Client: The target is a replicative helicase loader/inhibitor from Bacillaceae, or possibly one domain of it: MNKKQTIEVFKTIRDVFPSFEVTQRKIDLWTSLLKNDNPALVMRNTENHLKNEKFPPAIAHISAPKSYEMEKKAYQLKVKKWEEEARGESSSRKISTIESSKER

The starting design is a 64-residue minibinder: PSPSDEAAERDLWADLRRRDRERRPGESRRARTRRAVKRAARKMLSDGDVSEDAARELRRIVNS

The predicted pose of the binder on its target:
């Protein structure tokens, strides 16, 4: 993520938690720590935290390191293929993704 | 400190003041979160500094 994207995350947090402090020092620190994180996944993690928690997030609550993202994507593809194989080889509808995400 | 950094900081504080004025009393936290997240995702897409995979996910956020 770059500095502009970190700022957008801070604005999002502050929209929900007005007490969240926004300082240049904090922006620079979080930008450095999120430098290699996927901004879309950080936004998803931010949304989940803001909906479910009573306090502003720390950076660990929203970070999305690259290896975690790749692992999650690979698992989702594996589940999709497994469901398609279980239903058969010819024309099958793709309902398996939703059912598999519920398994746990 | 660069002049573009100072301009970005000034824009940030102006935007934060505007958002404070636009806050909707009685809006649920879920609704406020969704609105704020969509606004940020649209901004990231508009700036264009994202990978194709990130942009695809950000569009899903905007359109959800």
């Amino acid at each position: 993520m770059n500095k502009k994207q970190t700022i957008e995350v801070f604005k999002t947090i502050r929209d929900v938690f007005p007490s969240f402090e926004v300082t240049q020092r904090k922006i620079d620190l979080w930008t450095s720590l999120l430098k290699n994180d996927n901004p879309a996944l950080v936004m998803r993690n931010t949304e989940n935290h803001l909906k479910n928690e009573k306090f502003p997030p720390a950076i660990a609550h929203i970070s999305a390191p690259k290896s975690y993202e790749m692992e999650k994507k690979a698992y989702q593809l594996k589940v999709k293929k497994w469901e398609e194989e279980a239903r058969g080889e010819s024309s099958s509808r793709k309902i398996s993704t939703i059912e598999s995400s519920k398994e746990r | 400190p660069s002049p573009s950094d100072e301009a970005a900081e000034r824009d940030l504080w102006a935007d934060l003041r505007r958002r404070d004025r636009e806050r909707r009393p009685g809006e649920s936290r879920r609704a406020r979160t969704r609105r704020a997240v969509k606004r940020a995702a649209r901004k990231m897409l508009s700036d264009g500094d994202v990978s194709e995979d990130a942009a695809r996910e950000l569009r899903r956020i905007v359109n959800s």

Where do they meet?

Consultant: The binder's first helix lies against target K11, R14 and D15. Its second runs across target E8, T12, V16, M43 and E47, and its third covers target P39, A40 and R44. All the structures and binding effects here are computed, not measured. Each variant is compared with the reference, meaning the best design so far.

Client: Is the prediction a gain, a loss or no change for binder replacements R34A, V37A and E57Q?

Consultant: A gain, and this becomes the reference. In the second helix, position 34 only grazes target E47 either way, while A37 keeps valine's contact with E47 but lets go of target M43. In the third, Q57 still rests on target A40 but gives up the salt bridge to R44. These lost contacts don't explain the gain, and no single replacement can take the credit.

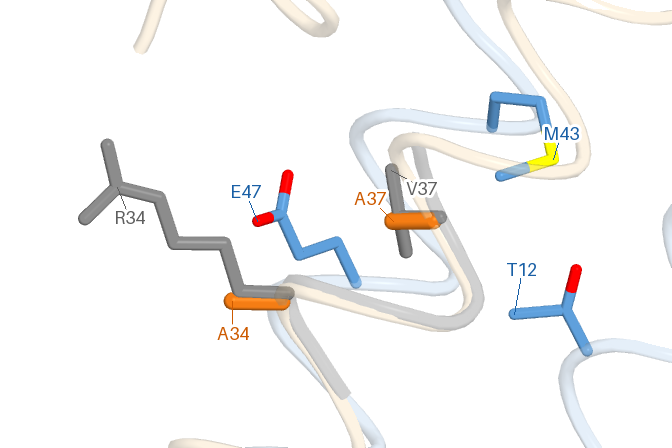
V37A and R34A near target T12, M43 and E47, with old side chains gray, new ones orange and target residues blue. Throughout, dashed lines are the polar contacts of just the one model drawn; the description keeps to bonds found in a majority of the models.

Client: Is S4E predicted to improve on that reference?

Consultant: No, they are roughly equal, so the reference stays. Neither serine nor glutamate at this early position in the first helix holds a steady contact with the target, which may be why the added charge matters little.

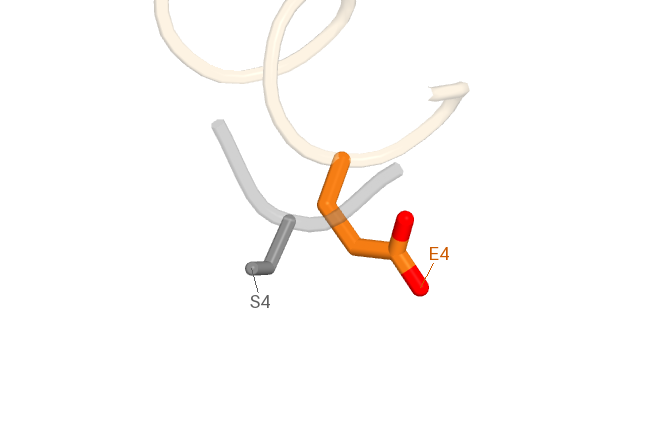
S4E, with no target residue near enough to draw.

Client: Do K43R and Q57L leave the predicted affinity intact?

Consultant: Yes, it is about the same, and neither is kept. In the second helix, arginine lies against target E8 as lysine does, preserving the positive charge. Leucine at binder 57 reaches target L41 as well as A40, but the extra hydrophobic contact brings no net benefit in this pairing.

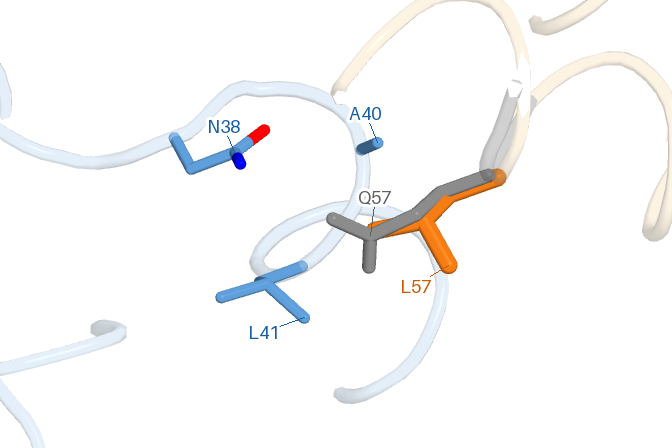
Q57L beside target N38, A40 and L41.

Client: Do L12Y, V50Y and D53E weaken the modelled interaction?

Consultant: Yes, they weaken it. In the first helix, the larger Y12 spreads from target K11 onto I7 and V22. In the loop, Y50 turns glancing contacts into a hydrogen bond to target Q5 and packing against P39. However, binder D49 loses its backbone hydrogen bond to Q5, and third-helix E53 loses aspartate's faint touch on target N38. The tyrosines may disturb the fit, though the blame can't be assigned.

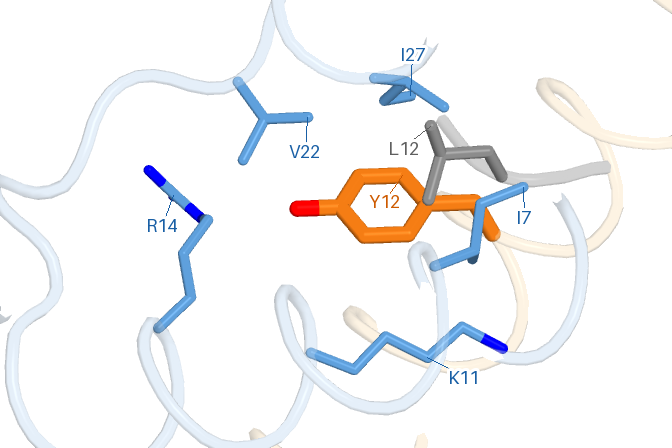
L12Y among target I7, K11, R14, V22 and I27.

Client: What is the prediction for L12Y with W13N: gain, loss or no change?

Consultant: A loss. Binder Y12 again covers target I7, K11 and V22, while N13 gives up tryptophan's light contact with V22. Nearby, binder L16 leaves V22, and binder D20 loses its salt bridge to target R14. Both variants with Y12 fall behind, suggesting the ring is a poor fit, but neither tests it alone.

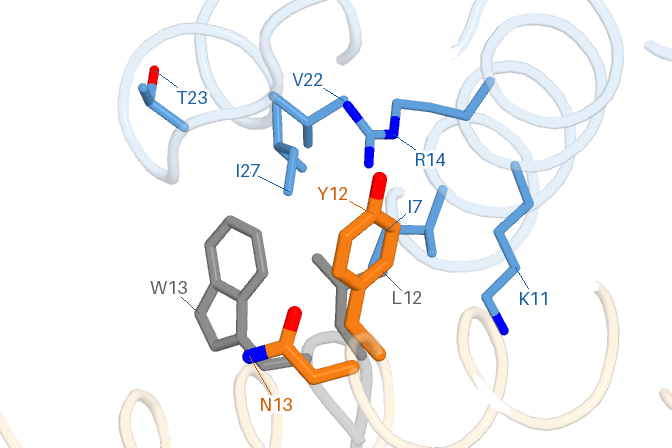
L12Y and W13N near target I7, K11, R14, V22, T23 and I27.

Client: Would L12G with R23K be expected to beat the reference?

Consultant: No, it is a step backward. Glycine at binder 12 only brushes target I7 and K11, where leucine sits firmly against K11. In the loop after the first helix, lysine keeps the charge of R23 but little of its contact with target P18. Either loss could matter, and glycine also tends to destabilize helices.

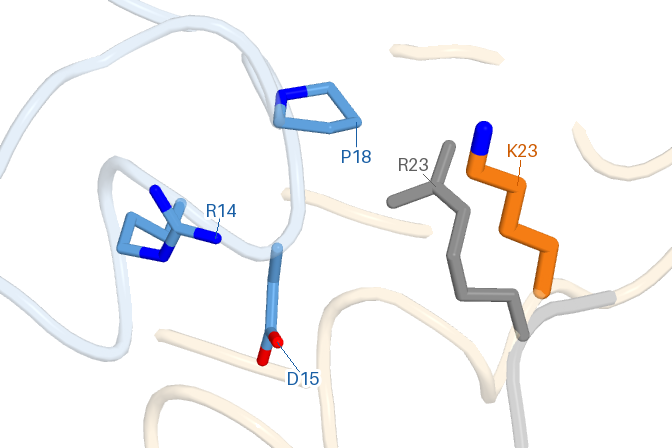
R23K near target R14, D15 and P18.

Client: Does the predicted affinity survive L16M and D49S?

Consultant: No, it drops. In the first helix, methionine keeps leucine's contacts with target K11 and R14 but misses V22. In the loop, the short, neutral serine loses aspartate's salt bridge to target K4 and its backbone hydrogen bond to Q5. The bridge from binder D20 to target R14 goes too. Both ends of the interface seem to loosen, so either replacement could be responsible.

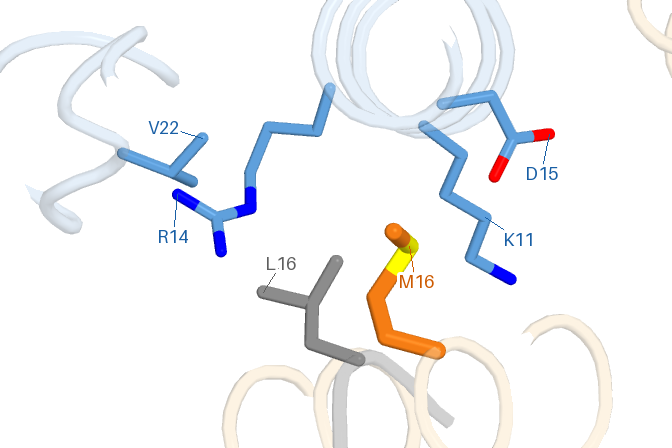
L16M beside target K11, R14, D15 and V22.

Client: Do S4E and W13K weaken the computed interaction?

Consultant: No, it tightens, and both enter the reference. Binder E4 again has no steady partner, and K13 loses tryptophan's marginal contact with target V22. Since S4E alone makes no difference, W13K or the combination is the likely cause. Lysine may suit a largely exposed helix position better than tryptophan, but the contacts don't explain the gain.

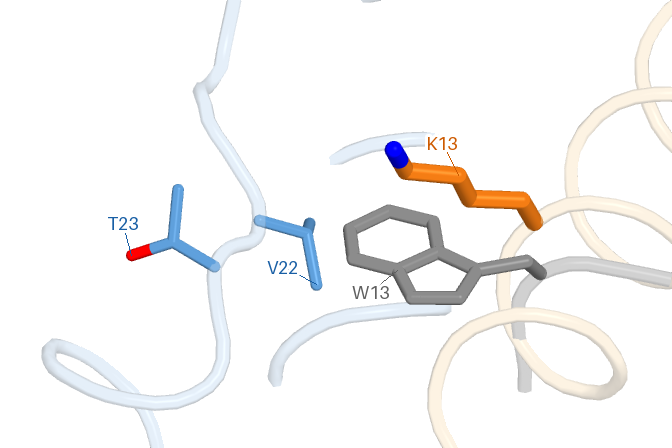
W13K near target V22 and T23.

Client: Gain, loss or no change predicted from A41S?

Consultant: No change, so alanine stays. It has no steady contact from its place in the second helix, and serine merely grazes target M43. Elsewhere, binder R23 gains a hydrogen bond to the backbone of target R14, though that brings two positive charges close.

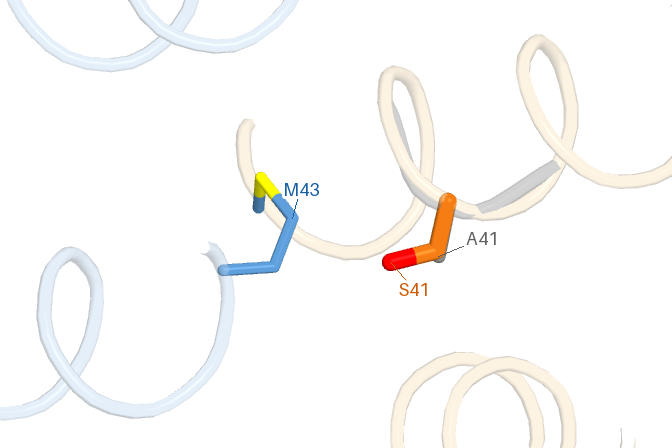
A41S beside target M43.

Client: Is the variant with R19Y, D49N and I61L a predicted improvement?

Consultant: No, it is a setback. In the first helix, tyrosine lies against target K11 and D15, removing a like-charge approach to K11 but also the salt bridge to D15. Binder N49 keeps the backbone hydrogen bond to target Q5 but loses the bond to N2. In the third helix, L61 settles against target M43, which isoleucine only skims. The lost polar contacts plausibly outweigh the added packing.

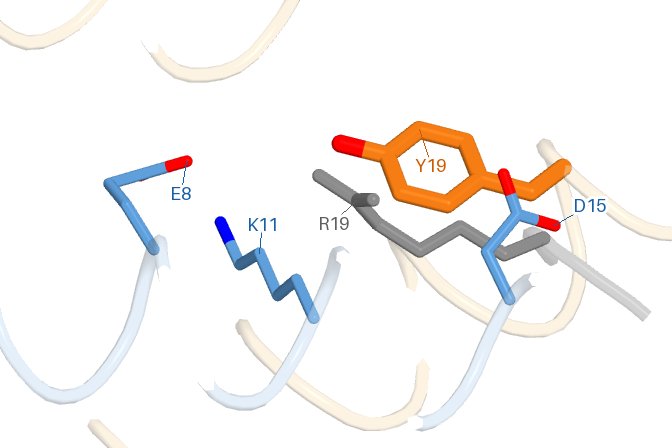
R19Y near target E8, K11 and D15.

Client: Is the modelled affinity preserved with V50I and A54I?

Consultant: Yes, it is essentially intact, and the reference stands. Binder I50 remains at the fringe of target Q5, while I54 in the third helix reaches target P39. Meanwhile, binder D49 loses its hydrogen bonds to target N2 and Q5. The gains and losses may cancel.

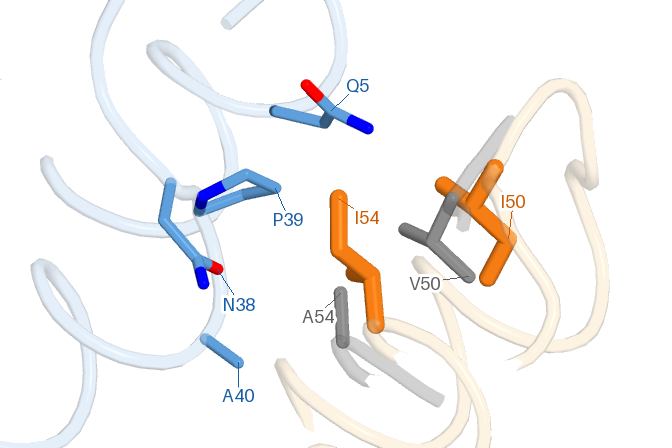
A54I and V50I near target Q5, N38, P39 and A40.

Client: Does R23I weaken the predicted interaction?

Consultant: Yes, it does. From the binder's loop, arginine hydrogen-bonds to the backbone of target D15. Isoleucine is shorter, has no side-chain donor and makes no steady contact. As this is the only replacement, it suggests that the position needs arginine's reach and hydrogen bonding, which also fits the earlier variant with lysine.

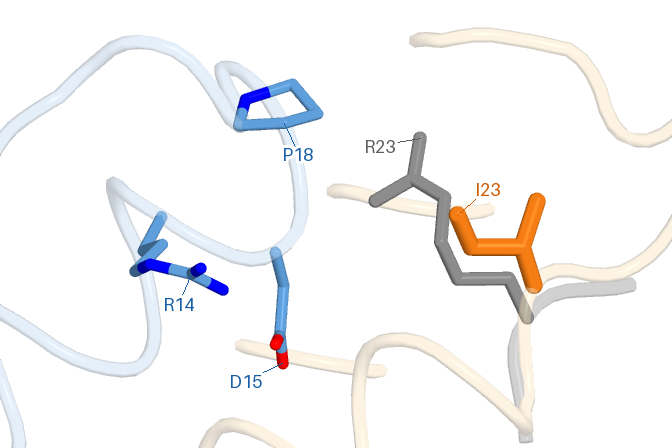
R23I near target R14, D15 and P18.

Client: And L16E: a predicted gain, loss or no change?

Consultant: A gain, and it becomes the reference. Leucine lies against target R14 and V22. Glutamate gives up V22, but still runs alongside R14 and adds a salt bridge to it. That charge pairing probably outweighs the hydrophobic contact. Other first-helix contacts shift too: binder D15 loses its bridge to target K11, and binder R19 its bridge to target D15.

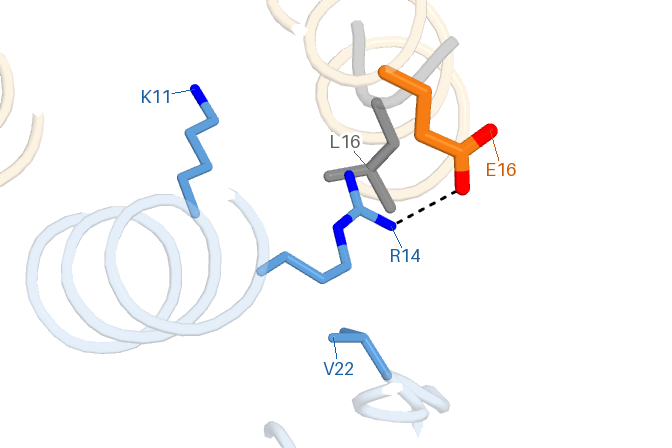
L16E beside target K11, R14 and V22.

Client: Is R30F expected to do better than this reference?

Consultant: No, it is roughly level and is not kept. In the second helix, arginine lies against target K51 despite their like charges, and hydrogen-bonds to target N52. Phenylalanine keeps the K51 contact while removing both the repulsion and the bond, which may be an even trade.

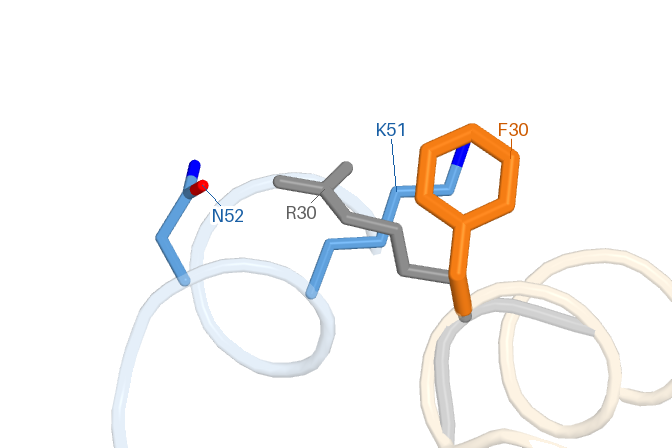
R30F beside target K51 and N52.

Client: Does Q57N leave the computed affinity intact?

Consultant: Yes, it holds, and Q57 stays. In this reference, glutamine rests on target A40 and hydrogen-bonds to target R44. Asparagine, one carbon shorter, loses that bond and hardly reaches A40. Together with the leucine variant, this suggests a tolerant position.

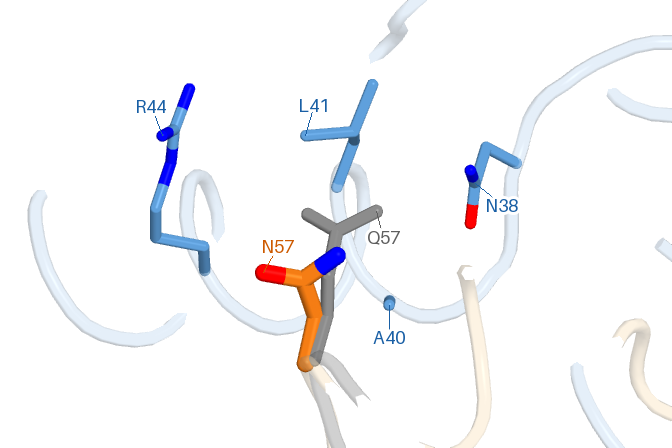
Q57N near target N38, A40, L41 and R44.

Client: Do E4D and E16I weaken the modelled interaction?

Consultant: Yes, greatly. Binder E4 lies against target K3 in this reference, and the shorter aspartate loses that contact. Binder I16 regains target V22 and still touches R14, but cannot form the salt bridge. Given the gain from L16E alone, losing that charge is a likely cause, though E4D may contribute.

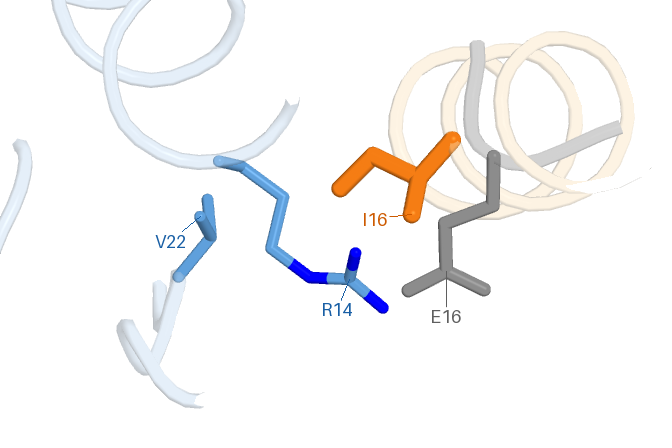
E16I beside target R14 and V22.

Client: Gain, loss or no change in the prediction for D11Y?

Consultant: A large loss. In the first helix, aspartate forms a salt bridge with target K11, despite sitting near the acidic target E8. Tyrosine lies against target I7 and K11 and hydrogen-bonds to K11, but has no charge. Binder L12 also loses its contact with I7 and its backbone hydrogen bond to target R14. The ring probably costs both the charge pair and its neighbor's fit.

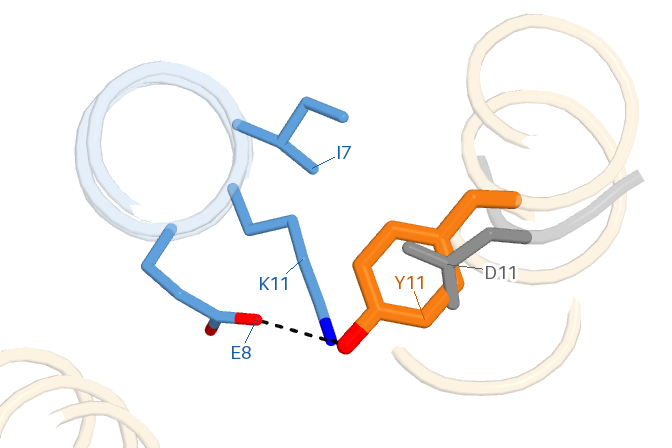
D11Y among target I7, E8 and K11.

Client: Which design comes out best overall?

Consultant: The one carrying S4E, W13K, L16E, R34A, V37A and E57Q. It has a confidently modelled interface and is predicted to bind far better than the start: PSPEDEAAERDLKADERRRDRERRPGESRRARTARAAKRAARKMLSDGDVSEDAARQLRRIVNS

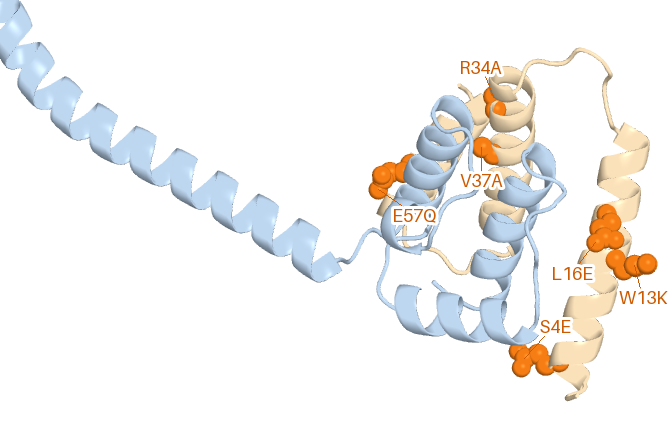
The final complex, with the target pale blue, the binder pale orange and side chains that differ from the start as orange spheres.

Client: What does this target want from a binder?

Consultant: The predictions favor acidic side chains facing its basic patch: binder D11 for target K11, and binder E16 for target R14. They also favor arginine at binder 23. Less certainly, since they change only alongside other replacements, they favor keeping binder L12 against target I7 and V22, R19 by target D15, and D49 by target N2 and Q5.

The second helix supplies a broad contact surface, with the small binder residues T33, A36 and A40 against target E47, T12 and M43, and binder R39 paired with target D15. Those positions are untested. Binder positions 30, 41 and 57 appear tolerant, and lysine seems preferable to tryptophan at 13.

The predictions argue against hydrophobic replacements for the charged residues at binder 11, 16 and 23, and probably against tyrosine or glycine at 12. On this surface, extra packing does not appear to make up for losing a well-placed charge.